# Pairing a minibinder with a strand of GTP pyrophosphokinase

An exposed β-strand offers backbone hydrogen bonds to almost any sequence that can lie alongside it. The chemical problem is choosing side chains that suit the surface on either side. On this target, GTP pyrophosphokinase from a Clostridia bacterium, that surface mixes polar and charged groups with the leucine and methionine of a neighboring helix.

The target sequence, possibly a single domain of the protein: MLDTERIVDARWAMDAKSSYTATIQVEANERTGLLMDISQVLASMNISIITMNAKTDKNNDIVWTLLTFDVVSAGQLDNIIKSMRKIRGVTRAYRINV

The starting design, an 88-residue minibinder: SKVYEINVGKGNEIEVEKDDPSITYKFGFQKGNHFILFKYEDRKLYYYDSESKENKLIEISEKEFKEHMREVLEDLGLDEAIKILDSL

Here is the predicted structure of the unmutated complex.
Amino acid sequence: MLDTERIVDARWAMDAKSSYTATIQVEANERTGLLMDISQVLASMNISIITMNAKTDKNNDIVWTLLTFDVVSAGQLDNIIKSMRKIRGVTRAYRINV
Amino acid sequence: SKVYEINVGKGNEIEVEKDDPSITYKFGFQKGNHFILFKYEDRKLYYYDSESKENKLIEISEKEFKEHMREVLEDLGLDEAIKILDSL
Repeated sequence: MLDTERIVDARWAMDAKSSYTATIQVEANERTGLLMDISQVLASMNISIITMNAKTDKNNDIVWTLLTFDVVSAGQLDNIIKSMRKIRGVTRAYRINV
Repeated sequence: SKVYEINVGKGNEIEVEKDDPSITYKFGFQKGNHFILFKYEDRKLYYYDSESKENKLIEISEKEFKEHMREVLEDLGLDEAIKILDSL
């Protein structure tokens, strides 16, 4: 009866709005390939748009990496954090509650 | 930008000195298979574009840094970061 085309468009828009921006911090010992490994894990989990801010203390070889990306659920975010913790050199990974 | 370290039962805060020569800063941006990286190390700025023929980190000027960063931020729609960049 009504605007089936608008209903379809509304579903598309609702799917886009069902995601939210999440921020996590990853702490690690600095090494060659660390940032690329983080990026590859996120890509393997279908996270296609990522911003990364990394700070390395060269005196202590410690890296703090702040990652921002969109997720569709807390479960997805938790799985990402668990995957970050498995990367060689990572010591801590946790969400940032803004 | 400040980076904070979370301690149990307390807020996380690490005071960041952008001009501290013992600290390297990296800003990475990924969209699909396209990866852009900026690095600030030892008072020099570097740029990497995964789609460039050079396929390596190259030293850039401060003017080039602002131009490249703005292009990336606009492509990603990061309007608040653009405002910060423009204030520099």

Every structure and every effect on binding described here comes from a computational prediction, not a measurement.

At the start, the binder's first strand and its flanking loops pair with the target's backbone from Ser48 to Lys58. The target's helix presents Leu35, Met36 and Ser39 nearby. Each candidate is made from, and compared with, the parent sequence, meaning the best design so far.

## The pairing strand and its surroundings

The first candidate carries K26Q. The binder's Lys26 forms a salt bridge with the target's Glu30, rests against Leu35 and pairs with the backbone of Ala54. The mutation is predicted to strengthen binding, and it joins the parent sequence. Gln26 gives up the salt bridge but keeps the other contacts as the pose shifts. A neutral amide may sit more comfortably beside leucine than a charge does.

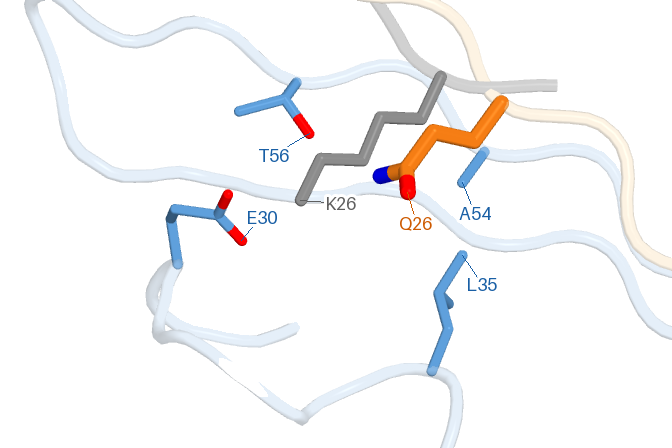
K26Q, with the old side chain in gray, the new one in orange, and the target's Glu30, Leu35, Ala54 and Thr56 in blue. Here and below, any dashes link polar atoms that lie close in one sampled model; the text goes by what most predictions agree on, which may be fewer bonds.

Next, I6Q/V16L/K18D/Y40F changes four binder residues that lack a steady target contact. Computed binding goes down. The replacements make no steady contact either, but the binder shifts, separating its Phe29 from the target's Thr51 and its Gly32 from Ser48. The effect may travel through the binder's fold, and no single mutation can be blamed.

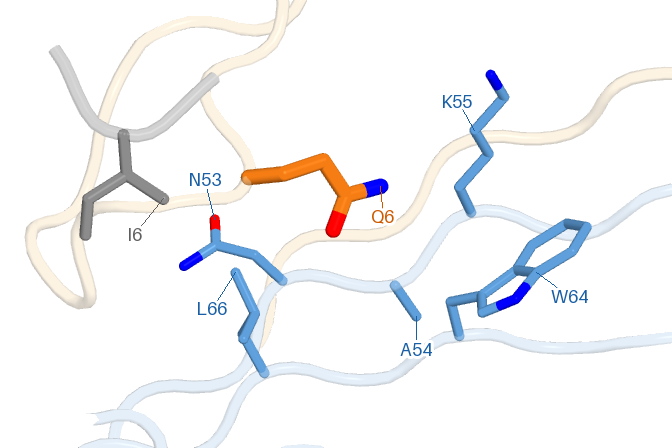
I6Q near the target's Asn53, Lys55, Trp64 and Leu66, with the old binder laid onto the new pose.

In N7S/V8G/G28F/Y48R, the outgoing Asn7 grazes the target's Leu66, Val8 has no steady partner, Gly28 pairs with the backbone of Met52, and Tyr48 leans on Met36. The predicted effect is positive, and all four mutations are carried forward.

Phe28 keeps the backbone bond and lays its ring against the target's Leu35, Met36, Ser39 and Met52. Ser7 hydrogen-bonds to Asn53, Gly8 brushes Thr51, and Arg48 has no steady contact. In the shifted pose, the binder's Gln30 lets go of Ser39. Covering a largely nonpolar patch that glycine cannot reach is a plausible source of the gain, although G28F is never tested alone.

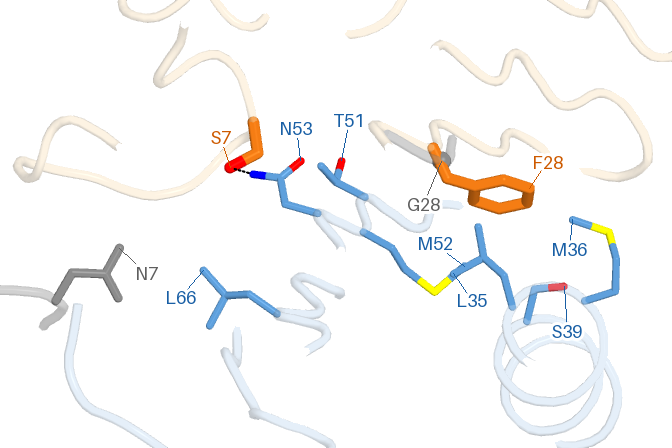
G28F and N7S with target residues including Leu35, Met36, Ser39, Met52 and Asn53.

I6N alters a binder loop residue with no steady hold on the target. It is computed to be unfavorable. Asn6 also finds no partner, and the shifted pose even adds a hydrogen bond from the backbone of the binder's Pro21 to the target's Lys58, so the contacts do not explain the loss.

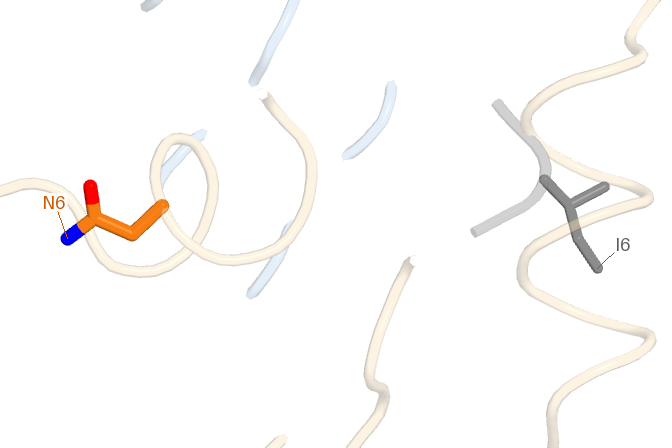
I6N, with the old binder laid onto the new pose and no target residue close enough to draw.

T24E/Q26N/F27Y/F28M rewrites the strand itself. Thr24 pairs with the target's Thr56, Gln26 touches Leu35, Phe27 lies against Asn53, and Phe28 spans the patch between helix and strand. The set is predicted to weaken binding. The backbone pairing survives, but Met28 does not reach the target's Ser39, which bonds to the binder's Gln30 again. Flexible methionine may fill the patch less well than a ring, though the other mutations could matter as much.

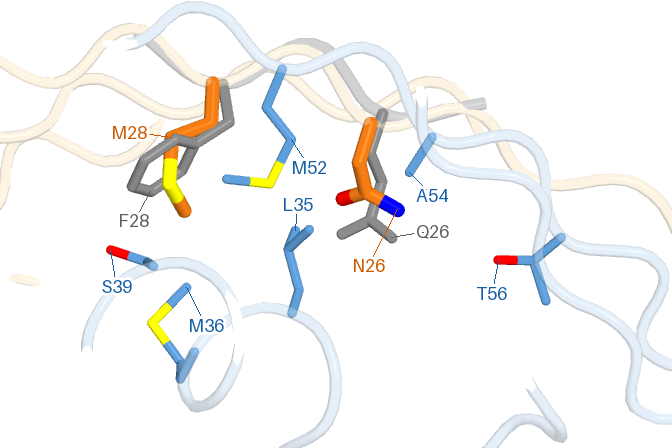
F28M and Q26N beside the target's Leu35, Met36, Ser39, Met52 and Ala54.

## The binder's outlying loop and helices

G11S adds a small side chain where the binder's loop has no steady target contact. It is predicted to be neutral, and the parent sequence stays. The pose moves, but Ser11 gains no partner.

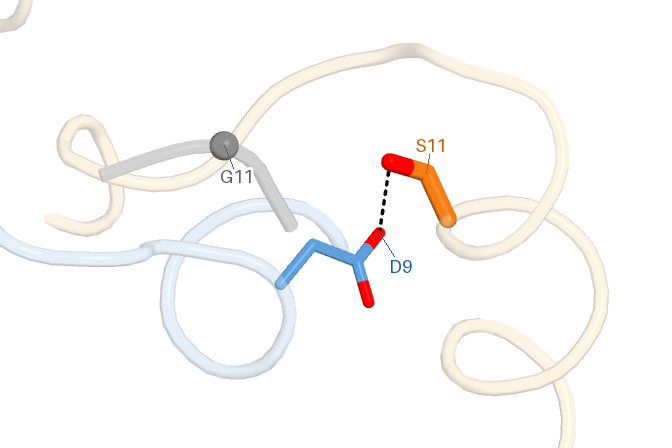
G11S and the target's Asp9, with the old binder laid onto the new pose.

H68R changes a residue in the binder's first helix that is likewise out of contact. Computed binding is essentially unchanged, which fits Arg68 not engaging the target either.

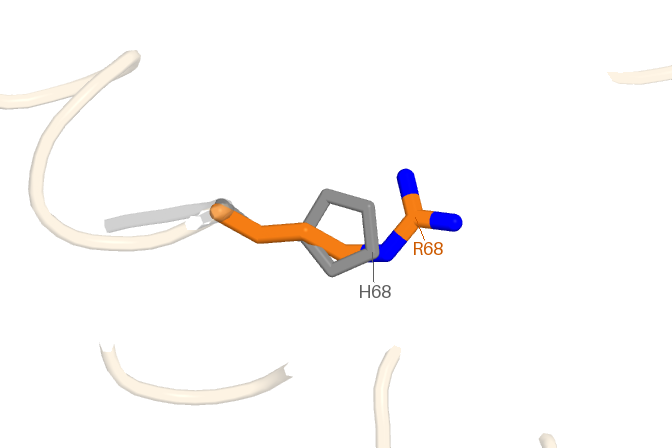
H68R, with no target residue close enough to draw.

In the second helix, I84E puts a charge in place of another noncontacting residue. The predicted effect is negligible. Glu84 makes no steady contact, although a shift brings the binder's Glu17 into a salt bridge with the target's Lys55, and its Phe27 and Leu76 against Thr51. Extra contacts evidently need not improve a prediction.

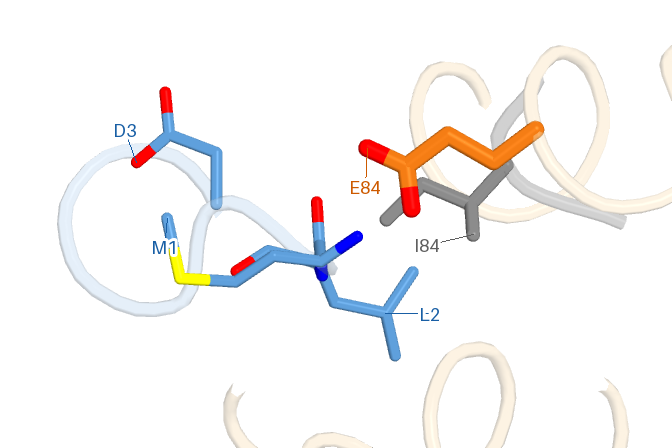
I84E near the target's Met1, Leu2 and Asp3, with the old binder laid onto the new pose.

## The middle of the strand and the nearby loop

Q26I replaces the glutamine that rests on the target's Leu35 and pairs with Ala54. Computed binding goes down sharply. Ile26 keeps both contacts, but the pose shifts and the binder's Phe28 loses Leu35. Isoleucine usually suits strands, yet here its branch close to the backbone may disturb the neighboring ring's fit.

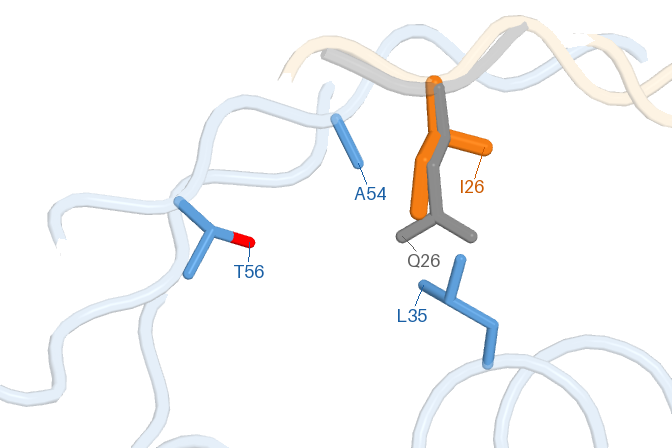
Q26I with the target's Leu35, Ala54 and Thr56.

With G8Y, a ring replaces the loop glycine that skims the target's Thr51. This is predicted to be neutral and is not kept. Tyr8 settles against the target's Thr68, a contact that apparently adds little.

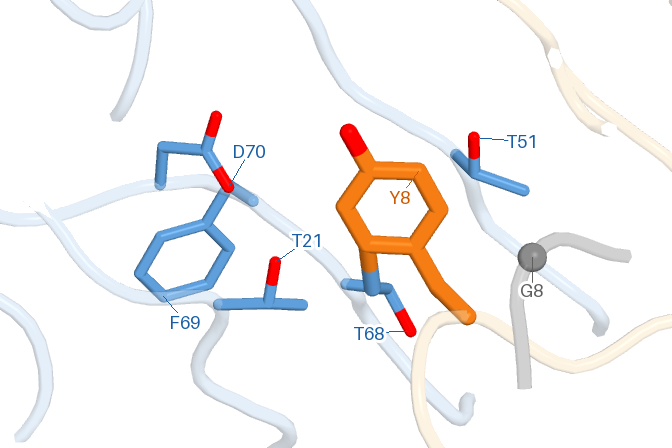
G8Y among the target's Thr21, Thr51, Thr68, Phe69 and Asp70.

The same mutation returns in G8Y/S22Y/Q26L/K31Q. Gly8 and Gln26 start with the contacts just described, while Ser22 pairs with the target's Lys58 and Lys31 lightly touches Ser48 and Ile49. The combination is predicted to be strongly deleterious.

Tyr22 gains contact with the target's Asn59, Tyr8 only grazes Gln25, and Gln31 has no steady partner. Leu26 keeps its backbone bond but leaves Leu35, and Phe28 loses Leu35, Met36 and Ser39. This retreat from the helix is a likely cause, though it cannot be assigned to one mutation.

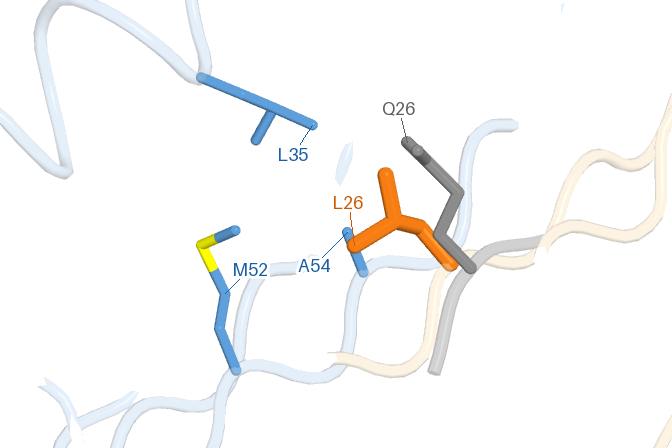
Q26L beside the target's Leu35, Met52 and Ala54, with the old binder laid onto the new pose.

S7V/Q26S/F27S/F29N changes Ser7 and Phe27, which both contact the target's Asn53, along with Gln26 on Leu35 and Phe29 on Thr51. The predicted effect is strongly negative. The binder can no longer be placed reliably, so its new contacts are unknown. Shrinking three strand side chains may remove too much packing.

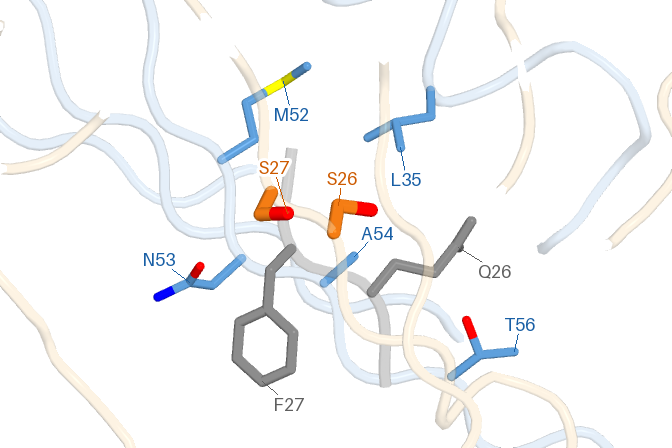
Q26S and F27S laid onto the earlier design's pose, near the target's Leu35, Met52, Asn53 and Ala54.

## Around the turn between the first two strands

H34R sits on the binder's second strand, where His34 has no steady target contact. Computed binding stays about level. The pose shifts, but Arg34 also remains unengaged, and the mutation is left behind.

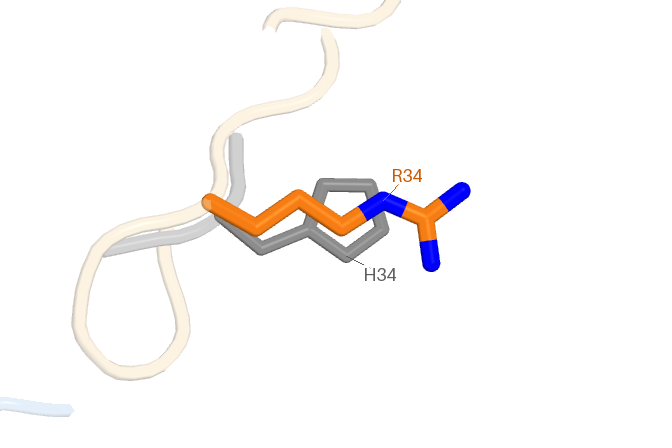
H34R, with no target residue near enough to be shown.

I14V/Q26F/Q30M/G32N revisits Gln26, on the target's Leu35, along with three other residues. Ile14 brushes the target's Asn53, Gln30 pairs with and rests on Ile50, and Gly32 bonds to the backbone of Ser48. This candidate is computed to be highly unfavorable, and no dependable binding arrangement emerges. A ring at 26 might crowd Phe28, or the turn might need glycine's flexibility, but neither idea is tested separately.

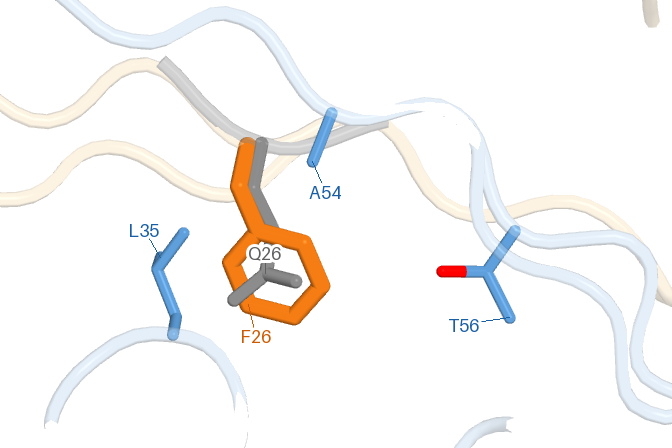
Q26F laid onto the earlier design's pose, with the target's Leu35, Ala54 and Thr56.

K31I swaps out the lysine that makes glancing contact with the target's Ser48 and Ile49. It is predicted to weaken binding greatly. Ile31 has no steady contact, and farther along the strand Phe28 loses the target's Leu35. The damage may therefore be indirect, by a route the contacts do not reveal.

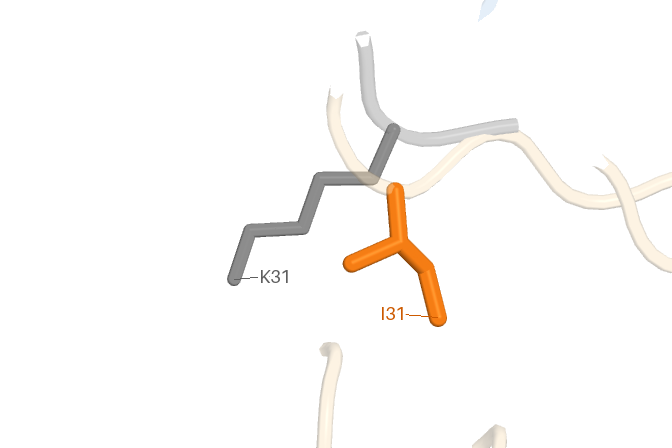
K31I, with the old binder laid onto the new pose and no target residue within drawing range.

K31G removes that same lightly touching side chain altogether. Computed binding goes down, though less than with isoleucine. Gly31 still grazes the target's Ser48 but no longer Ile49. Since both replacements fare worse, lysine's length or charge may help position this end of the strand.

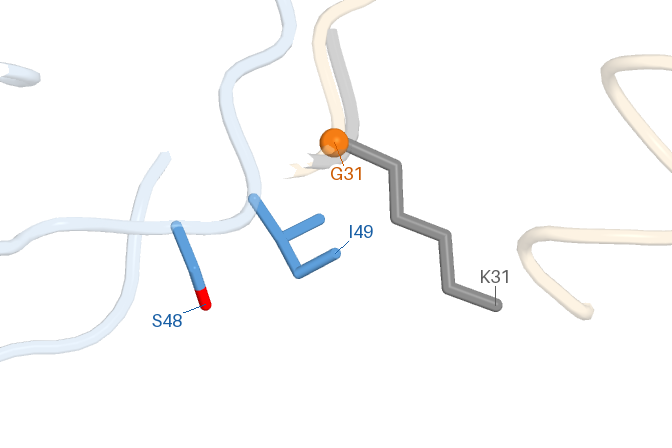
K31G with the target's Ser48 and Ile49.

## The whole interface

The best design overall carries N7S/V8G/K26Q/G28F/Y48R. It is predicted to bind far better than the starting design, and its interface is modelled with confidence.

Its sequence: SKVYEISGGKGNEIEVEKDDPSITYQFFFQKGNHFILFKYEDRKLYYRDSESKENKLIEISEKEFKEHMREVLEDLGLDEAIKILDSL

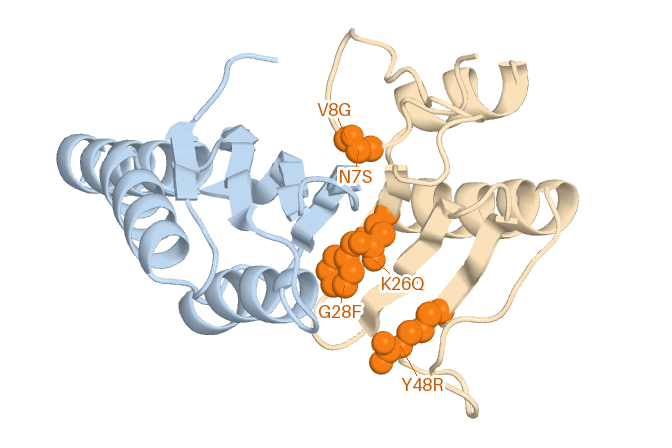
The final complex, with the target in pale blue, the binder in pale orange, and side chains that differ from the start as orange spheres.

The predictions favor a binder that extends the target's sheet. The binder's Ser22, Thr24, Gln26, Phe28, Gln30 and Gly32 pair through their backbones with the target's Lys58, Thr56, Ala54, Met52, Ile50 and Ser48, respectively. On one face of the strand, the bulky Ile23, Tyr25, Phe27 and Phe29 cover the target's Asp57, Lys55, Asn53 and Thr51. From elsewhere in the binder, Ser7 bonds to Asn53, Phe35 rests on Met36, and Glu41 forms a salt bridge with Lys58.

On the face toward the helix, the predictions favor a large aromatic side chain at binder position 28, covering the target's Leu35, Met36, Ser39 and Met52. Beside it at 26, long, neutral, polar glutamine does best of the residues tried, and position 31 prefers lysine despite its light contact. The predictions argue against isoleucine at either 26 or 31, against shrinking several strand side chains together, and against changes that draw Phe28 off Leu35. Mutations confined to residues without steady target contacts bring no computed gain, and some carry a cost.